The target was a Gp16 family phage-associated protein from Paraburkholderia.

Target sequence: MPLKTLEEVREEFNRYGVSVSSWANQHRIPRNIVSGVLQGRLKGKRGHAHNAAVLLGLKDGVVNREDAHGPASDEVQAEKNG

Starting nanobody: QVQLVESGGGMVQPGGSLRLSCAASGFTFSDYSMSWVRRAPGKGPEWVSYISWSGSNILYADSVKGRFTISRDNAKNTLYLQMNSLKPEDTALYYCARGEPLSPRLDYWGQGTQVTVSS

The predicted pose of the binder on its target:
């Protein structure tokens, strides 16, 4: 399957009138992680950021909800380390 | 009701060309990304080509690059696949499929049109 671009996904949020918060709630992913993925701040390597990237079509992979109950902050900690 | 109807399939010899069409109805065609997917005999589905809603992003499977051209006419609600230099391995049932917004999934599919490449 082809991957969507960040710009394409952002335009879909706007065109369909779906807020990032609403999408995040629907998929049980913290809003700040979804926003970080959409801004390119989070690479989506694991945890919630990985799941968000896969669910939005930005990354090829498998959503792992059982393991996603672990620490949700792994990606956020990496971003603060700059 | 979302409908996708493929046409233009048929039998051709190796090296031949075909143009597939997909007529879309029941939704705002210009709002959706679209894909062509094929299923060869005894195989699972293989993604062939993708085009974004605006046409600004176009992708091909490596096996068809340089031979196939995807296009869309948003005014006519029609998706196209120009297939040139056809090979026996291109023999498959070709499906038109709609991209689900905010998702990697293809949410609606047509019934497909058969392409057979044989001597």
């Amino acid at each position: 399957m082809p991957l969507k671009t960040l710009e394409e996904v952002r335009e879909e949020f706007n065109r369909y009138g779906v807020s990032v918060s609403s999408w995040a709630n629907q998929h049980r992913i913290p809003r700040n992680i979804v926003s970080g993925v959409l801004q390119g701040r989070l690479k989506g390597k694991r945890g919630h950021a990985h799941n968000a990237a896969v669910l939005l079509g930005l990354k090829d992979g498998v959503v792992n909800r059982e393991d996603a109950h672990g620490p949700a902050s792994d990606e956020v900690q990496a971003e603060k380390n700059g | 009701q979302v409908q996708l109807v493929e046409s233009g399939g048929g039998m051709v010899q190796p090296g031949g060309s075909l143009r597939l069409s997909c007529a879309a109805s029941g939704f705002t065609f210009s709002d959706y990304s679209m894909s062509w997917v094929r299923r060869a005999p005894g195989k699972g589905p293989e993604w062939v080509s993708y085009i974004s809603w605006s046409g600004s992003n176009i992708l091909y499977a490596d096996s068809v690059k340089g031979r196939f051209t995807i296009s869309r006419d948003n005014a006519k609600n029609t998706l196209y696949l120009q297939m040139n230099s056809l090979k026996p391995e291109d023999t498959a049932l070709y499906y038109c499929a709609r991209g689900e917004p905010l998702s990697p999934r293809l949410d609606y599919w047509g019934q497909g049109t058969q392409v057979t490449v044989s001597s």

All structures and binding outcomes here were computed, and none came from an experiment.

Design 1 changed D to L at position 31, in CDR1. The aspartate had formed a salt bridge with target R15 and a backbone hydrogen bond with target Y16. The change was predicted to be neutral and was not kept. Leucine preserved the backbone bond and lay against both residues, so nonpolar contact may have offset the lost charge pair.

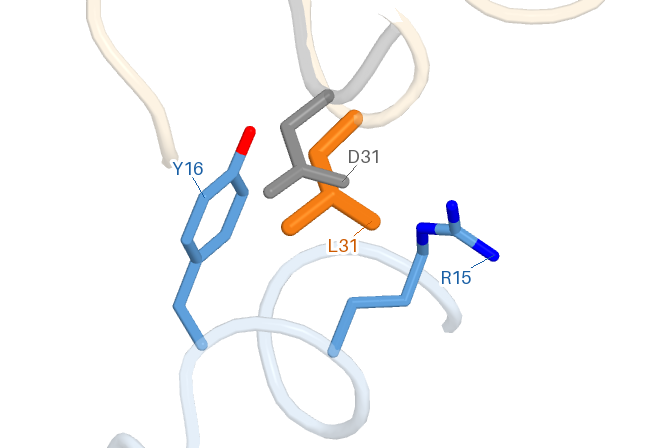
D to L at position 31, with the old side chain gray, the new one orange and target R15 and Y16 blue. The close-ups each come from a single predicted structure, whose polar contacts are dashed; the text goes by what most predictions agree on, which may be fewer bonds.

Design 2 repeated that change and added S to G at position 103, in CDR3, where serine had a backbone hydrogen bond to target K4. Computed binding went up, and this became the baseline. G103 kept the bond, and L31 made backbone bonds to target R15 and Y16, although packing with target P2 and L56 diminished. Since leucine alone had been neutral, glycine probably made the difference, perhaps by letting the loop settle with less strain.

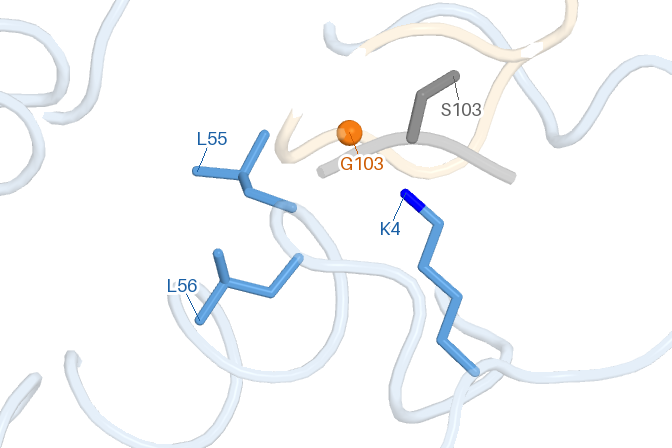
S to G at position 103, with target K4, L55 and L56.

Design 3 changed W to G at position 53, removing a CDR2 ring that had rested on target R15. Predicted affinity decreased. Glycine made no lasting contact, suggesting that the ring's cover over the arginine had been useful.

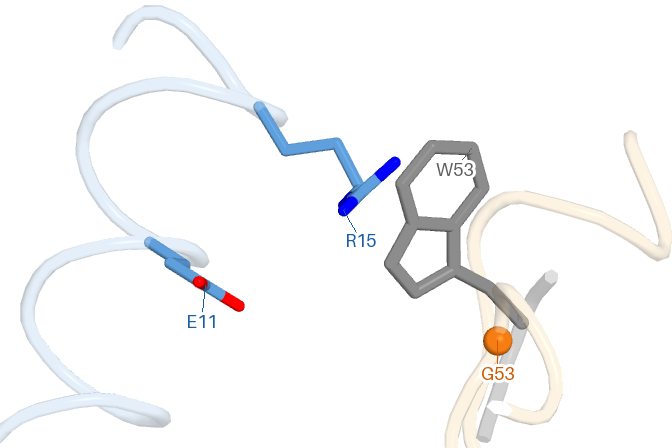
W to G at position 53, with target E11 and R15.

Design 4 combined W to A at position 53 with E to D at position 100, in CDR3. The old residues had met target R15 through packing and target K4 through a backbone bond, respectively. Computed binding went down sharply. A53 only grazed R15, while D100 kept the bond. Losing the ring probably hurt again, though the shorter acid may also have contributed.

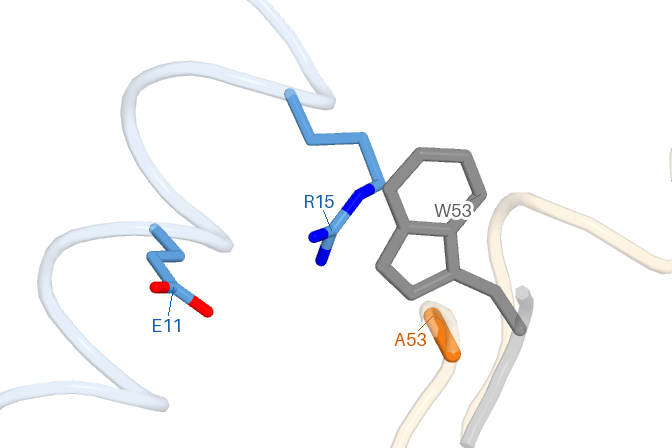
W to A at position 53, with target E11 and R15.

Design 5 changed I to T at position 58, a CDR2 site with no persistent target contact. This was predicted to be beneficial and joined the baseline. Threonine also stayed off the target, so the contacts did not explain the gain.

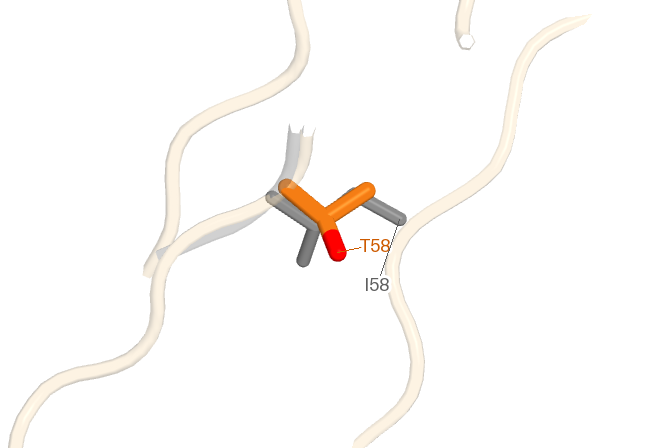
I to T at position 58, with no target residue near enough to draw.

Design 6 made two changes, L to F at position 31 and G to E at position 103. Leucine had engaged target R15 and Y16, and glycine had bonded to target K4. The pair was predicted to destabilize the complex greatly, and no reliable binding arrangement emerged. Either larger side chain could have crowded a close backbone contact.

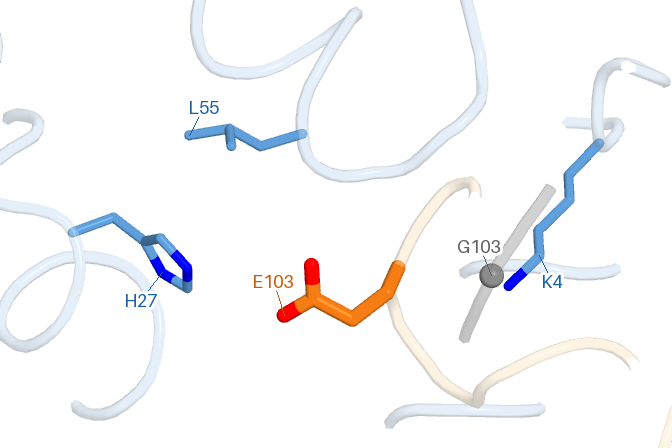
G to E at position 103, with target K4, H27 and L55.

Design 7 paired W to G at position 53, over target R15, with P to A at position 104, where the CDR3 proline had brushed target M1, V54, L55 and G57. Predicted affinity decreased steeply, and the binder could not be placed with confidence. G53 alone had cost less on the earlier baseline, hinting that the rigid proline helped shape the loop.

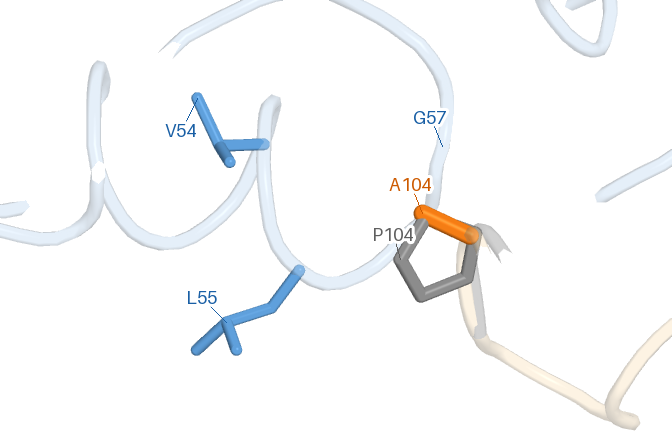
P to A at position 104, with target V54, L55 and G57.

Design 8 changed L to W at position 31, where leucine had leaned on target R15 and made backbone bonds to it and target Y16. Computed binding went far down. Tryptophan kept the R15 packing and the Y16 bond, but the R15 bond disappeared, as did a backbone bond between binder L102 and target W23. The bulky ring may have disturbed the fit beyond its own site.

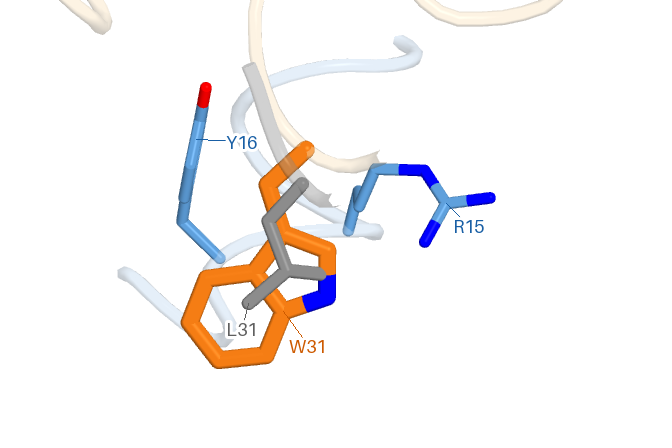
L to W at position 31, with target R15 and Y16.

Design 9 changed Y to F at position 32, in CDR1, and E to H at position 100. Tyrosine had packed against target Y16, and glutamate had made a backbone bond to target K4. The combination was predicted to be strongly deleterious. F32 scarcely reached Y16, though H100 kept the bond and binder R105 gained a salt bridge with target D60. Looser aromatic packing or the loss of negative charge near K4 could have been responsible.

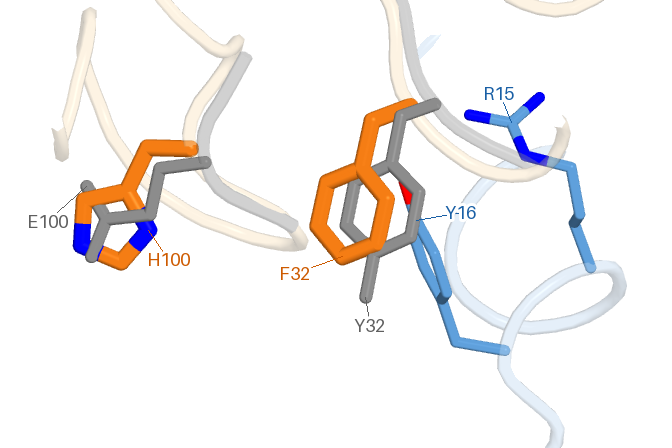
E to H at position 100 and Y to F at position 32, with target R15 and Y16.

Design 10 introduced Y to W at position 32 and W to S at position 53, replacing the rings that had met target Y16 and R15. Predicted affinity decreased greatly, leaving no trustworthy model of the complex. Added bulk at one site and lost bulk at the other may have spoiled the fit along this target helix.

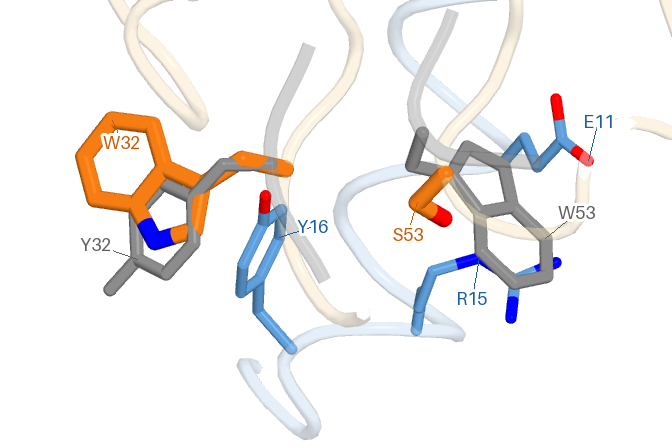
W to S at position 53 and Y to W at position 32, with target E11, R15 and Y16.

Design 11 changed L to E at position 31 and Y to F at position 32, neighbours that together had covered target R15 and Y16. Computed binding went down sharply. E31 retained only the backbone bond to Y16, forming no salt bridge with R15, and F32 again made only faint contact. The recurrence suggested that the tyrosine hydroxyl helped position its ring, although that change was never tested alone.

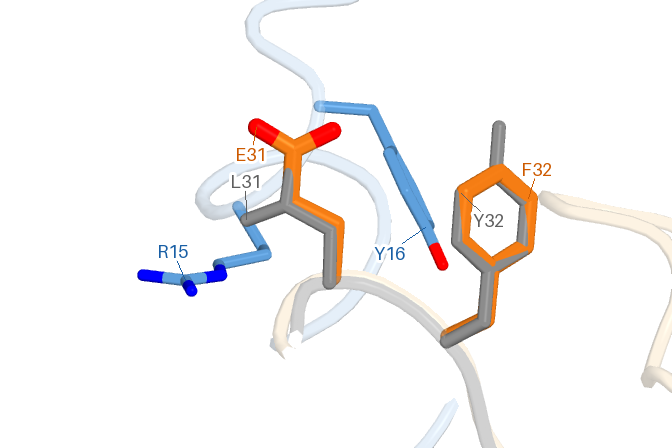
L to E at position 31 and Y to F at position 32, with target R15 and Y16.

Design 12 combined W to Y at position 53 with P to Y at position 104. Tryptophan had covered target R15, while proline had skimmed the target around L55. The changes were predicted to destabilize the complex. Y53 packed against target E11 and R15, and Y104 against L55, so the contacts offered no clear cause. Losing proline's backbone constraint was one possibility.

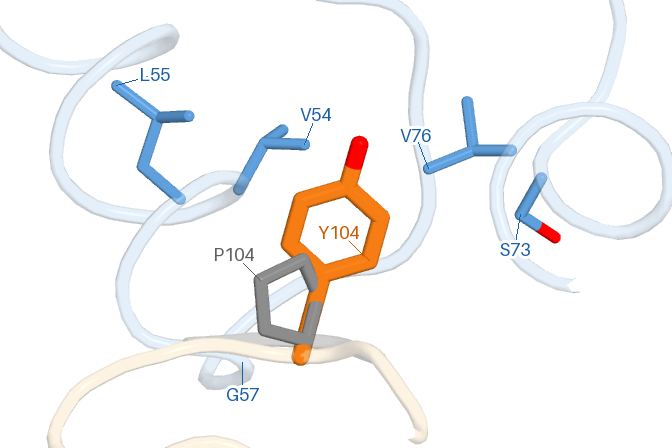
P to Y at position 104, with the old binder overlaid on the new pose beside target V54, L55, G57, S73 and V76.

Design 13 changed Y to H at position 50, in CDR2, and L to Q at position 102, in CDR3. Tyrosine had hydrogen-bonded to target E8, and leucine had nestled among target E12, F13, V18 and W23. The pair was predicted to be highly deleterious, and the binder's placement became uncertain. A polar amide probably suited that largely hydrophobic pocket poorly, though H50 could have shared the blame.

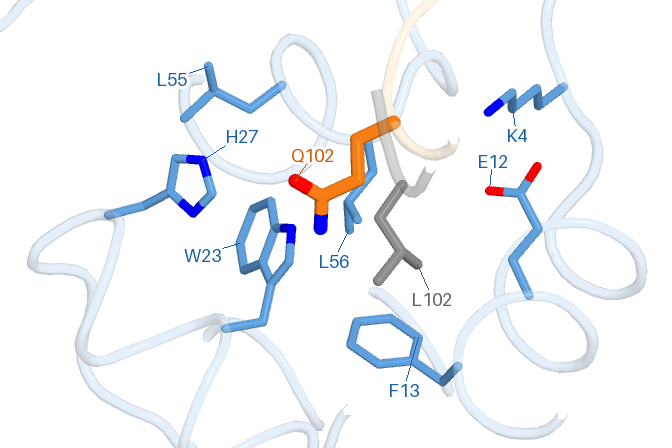
L to Q at position 102, overlaid on the earlier pose with target K4, E12, F13, W23, H27, L55 and L56.

Design 14 changed Y to V at position 50 and W to H at position 53, which had contacted target E8 and R15, respectively. Predicted affinity increased, and both changes entered the baseline. V50 lost the E8 bond and only brushed target P2. H53 kept the R15 packing and added a hydrogen bond to it, while binder L102 regained contact with target L56. A compact ring able to accept a hydrogen bond plausibly suited the arginine, but neither change was isolated.

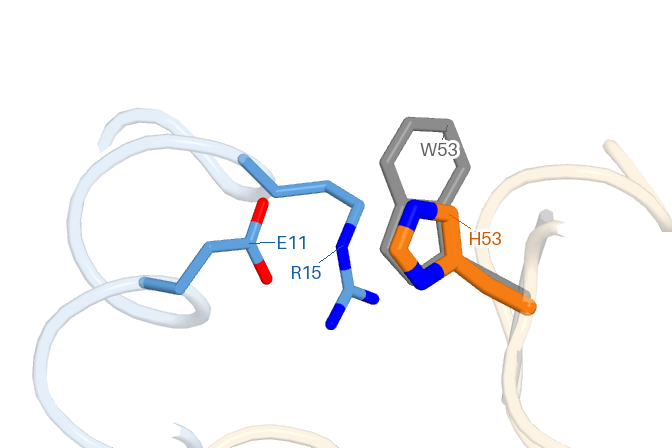
W to H at position 53, with target E11 and R15.

Design 15 paired Y to V at position 32 with L to A at position 102. Tyrosine had rested against target Y16, and leucine had filled the pocket around target F13 and W23. Computed binding went down drastically, with no dependable pose. The smaller side chains likely left gaps at one or both sites.

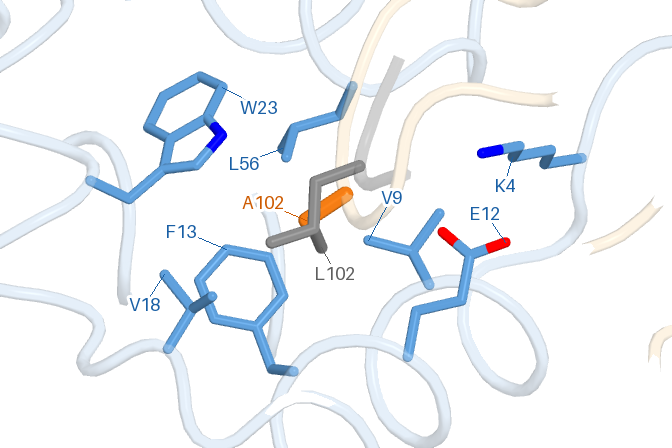
L to A at position 102, with target K4, V9, E12, F13, V18, W23 and L56.

Design 16 changed L to D at position 31 and H to A at position 53, both of which had packed against and hydrogen-bonded to target R15. This was predicted to destabilize the complex severely. D31 still touched R15 and bonded to target Y16, but its original salt bridge did not return, and A53 hardly reached target E8 and R15. The binder shifted, picking up target L3 while its Y32 left Y16. Because D and L had been comparable earlier, losing histidine seemed the likelier cause.

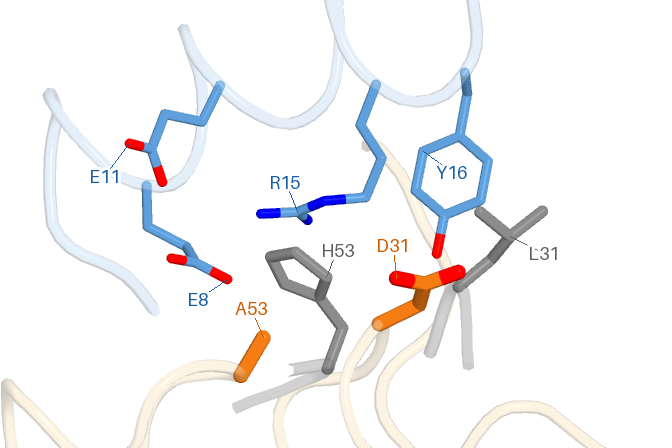
L to D at position 31 and H to A at position 53, with target E8, E11, R15 and Y16.

Design 14 was the best overall, carrying L31, V50, H53, T58 and G103. Its predicted affinity was far above that of the start, and its interface was modelled with confidence.

Final sequence: QVQLVESGGGMVQPGGSLRLSCAASGFTFSLYSMSWVRRAPGKGPEWVSVISHSGSNTLYADSVKGRFTISRDNAKNTLYLQMNSLKPEDTALYYCARGEPLGPRLDYWGQGTQVTVSS

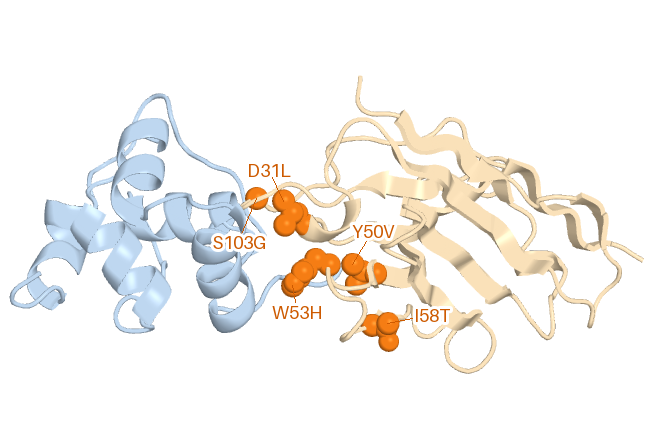
The final complex, with the target pale blue, the binder pale orange and side chains that differ from the start as orange spheres.

The predictions favored a binder with leucine at position 102, seated among target E12, F13, V18, W23 and L56. Around it, they favored glycine at 103 and proline at 104, with backbone bonds from binder positions 100 and 103 to target K4. Target R15 and Y16 were best served by a medium-sized residue such as leucine at 31, tyrosine at 32 and a ring at 53, preferably histidine alongside valine at 50. Threonine at 58 helped without touching the target. Binder P101 lay against target Y16, and binder W47, L59 and L106 covered target M1 and P2, but these were never varied. The predictions argued against tryptophan at 31 and glycine at 53 and, from paired changes only, against other small residues at 53, a small or polar residue at 102, and replacing binder Y32, E100 or P104.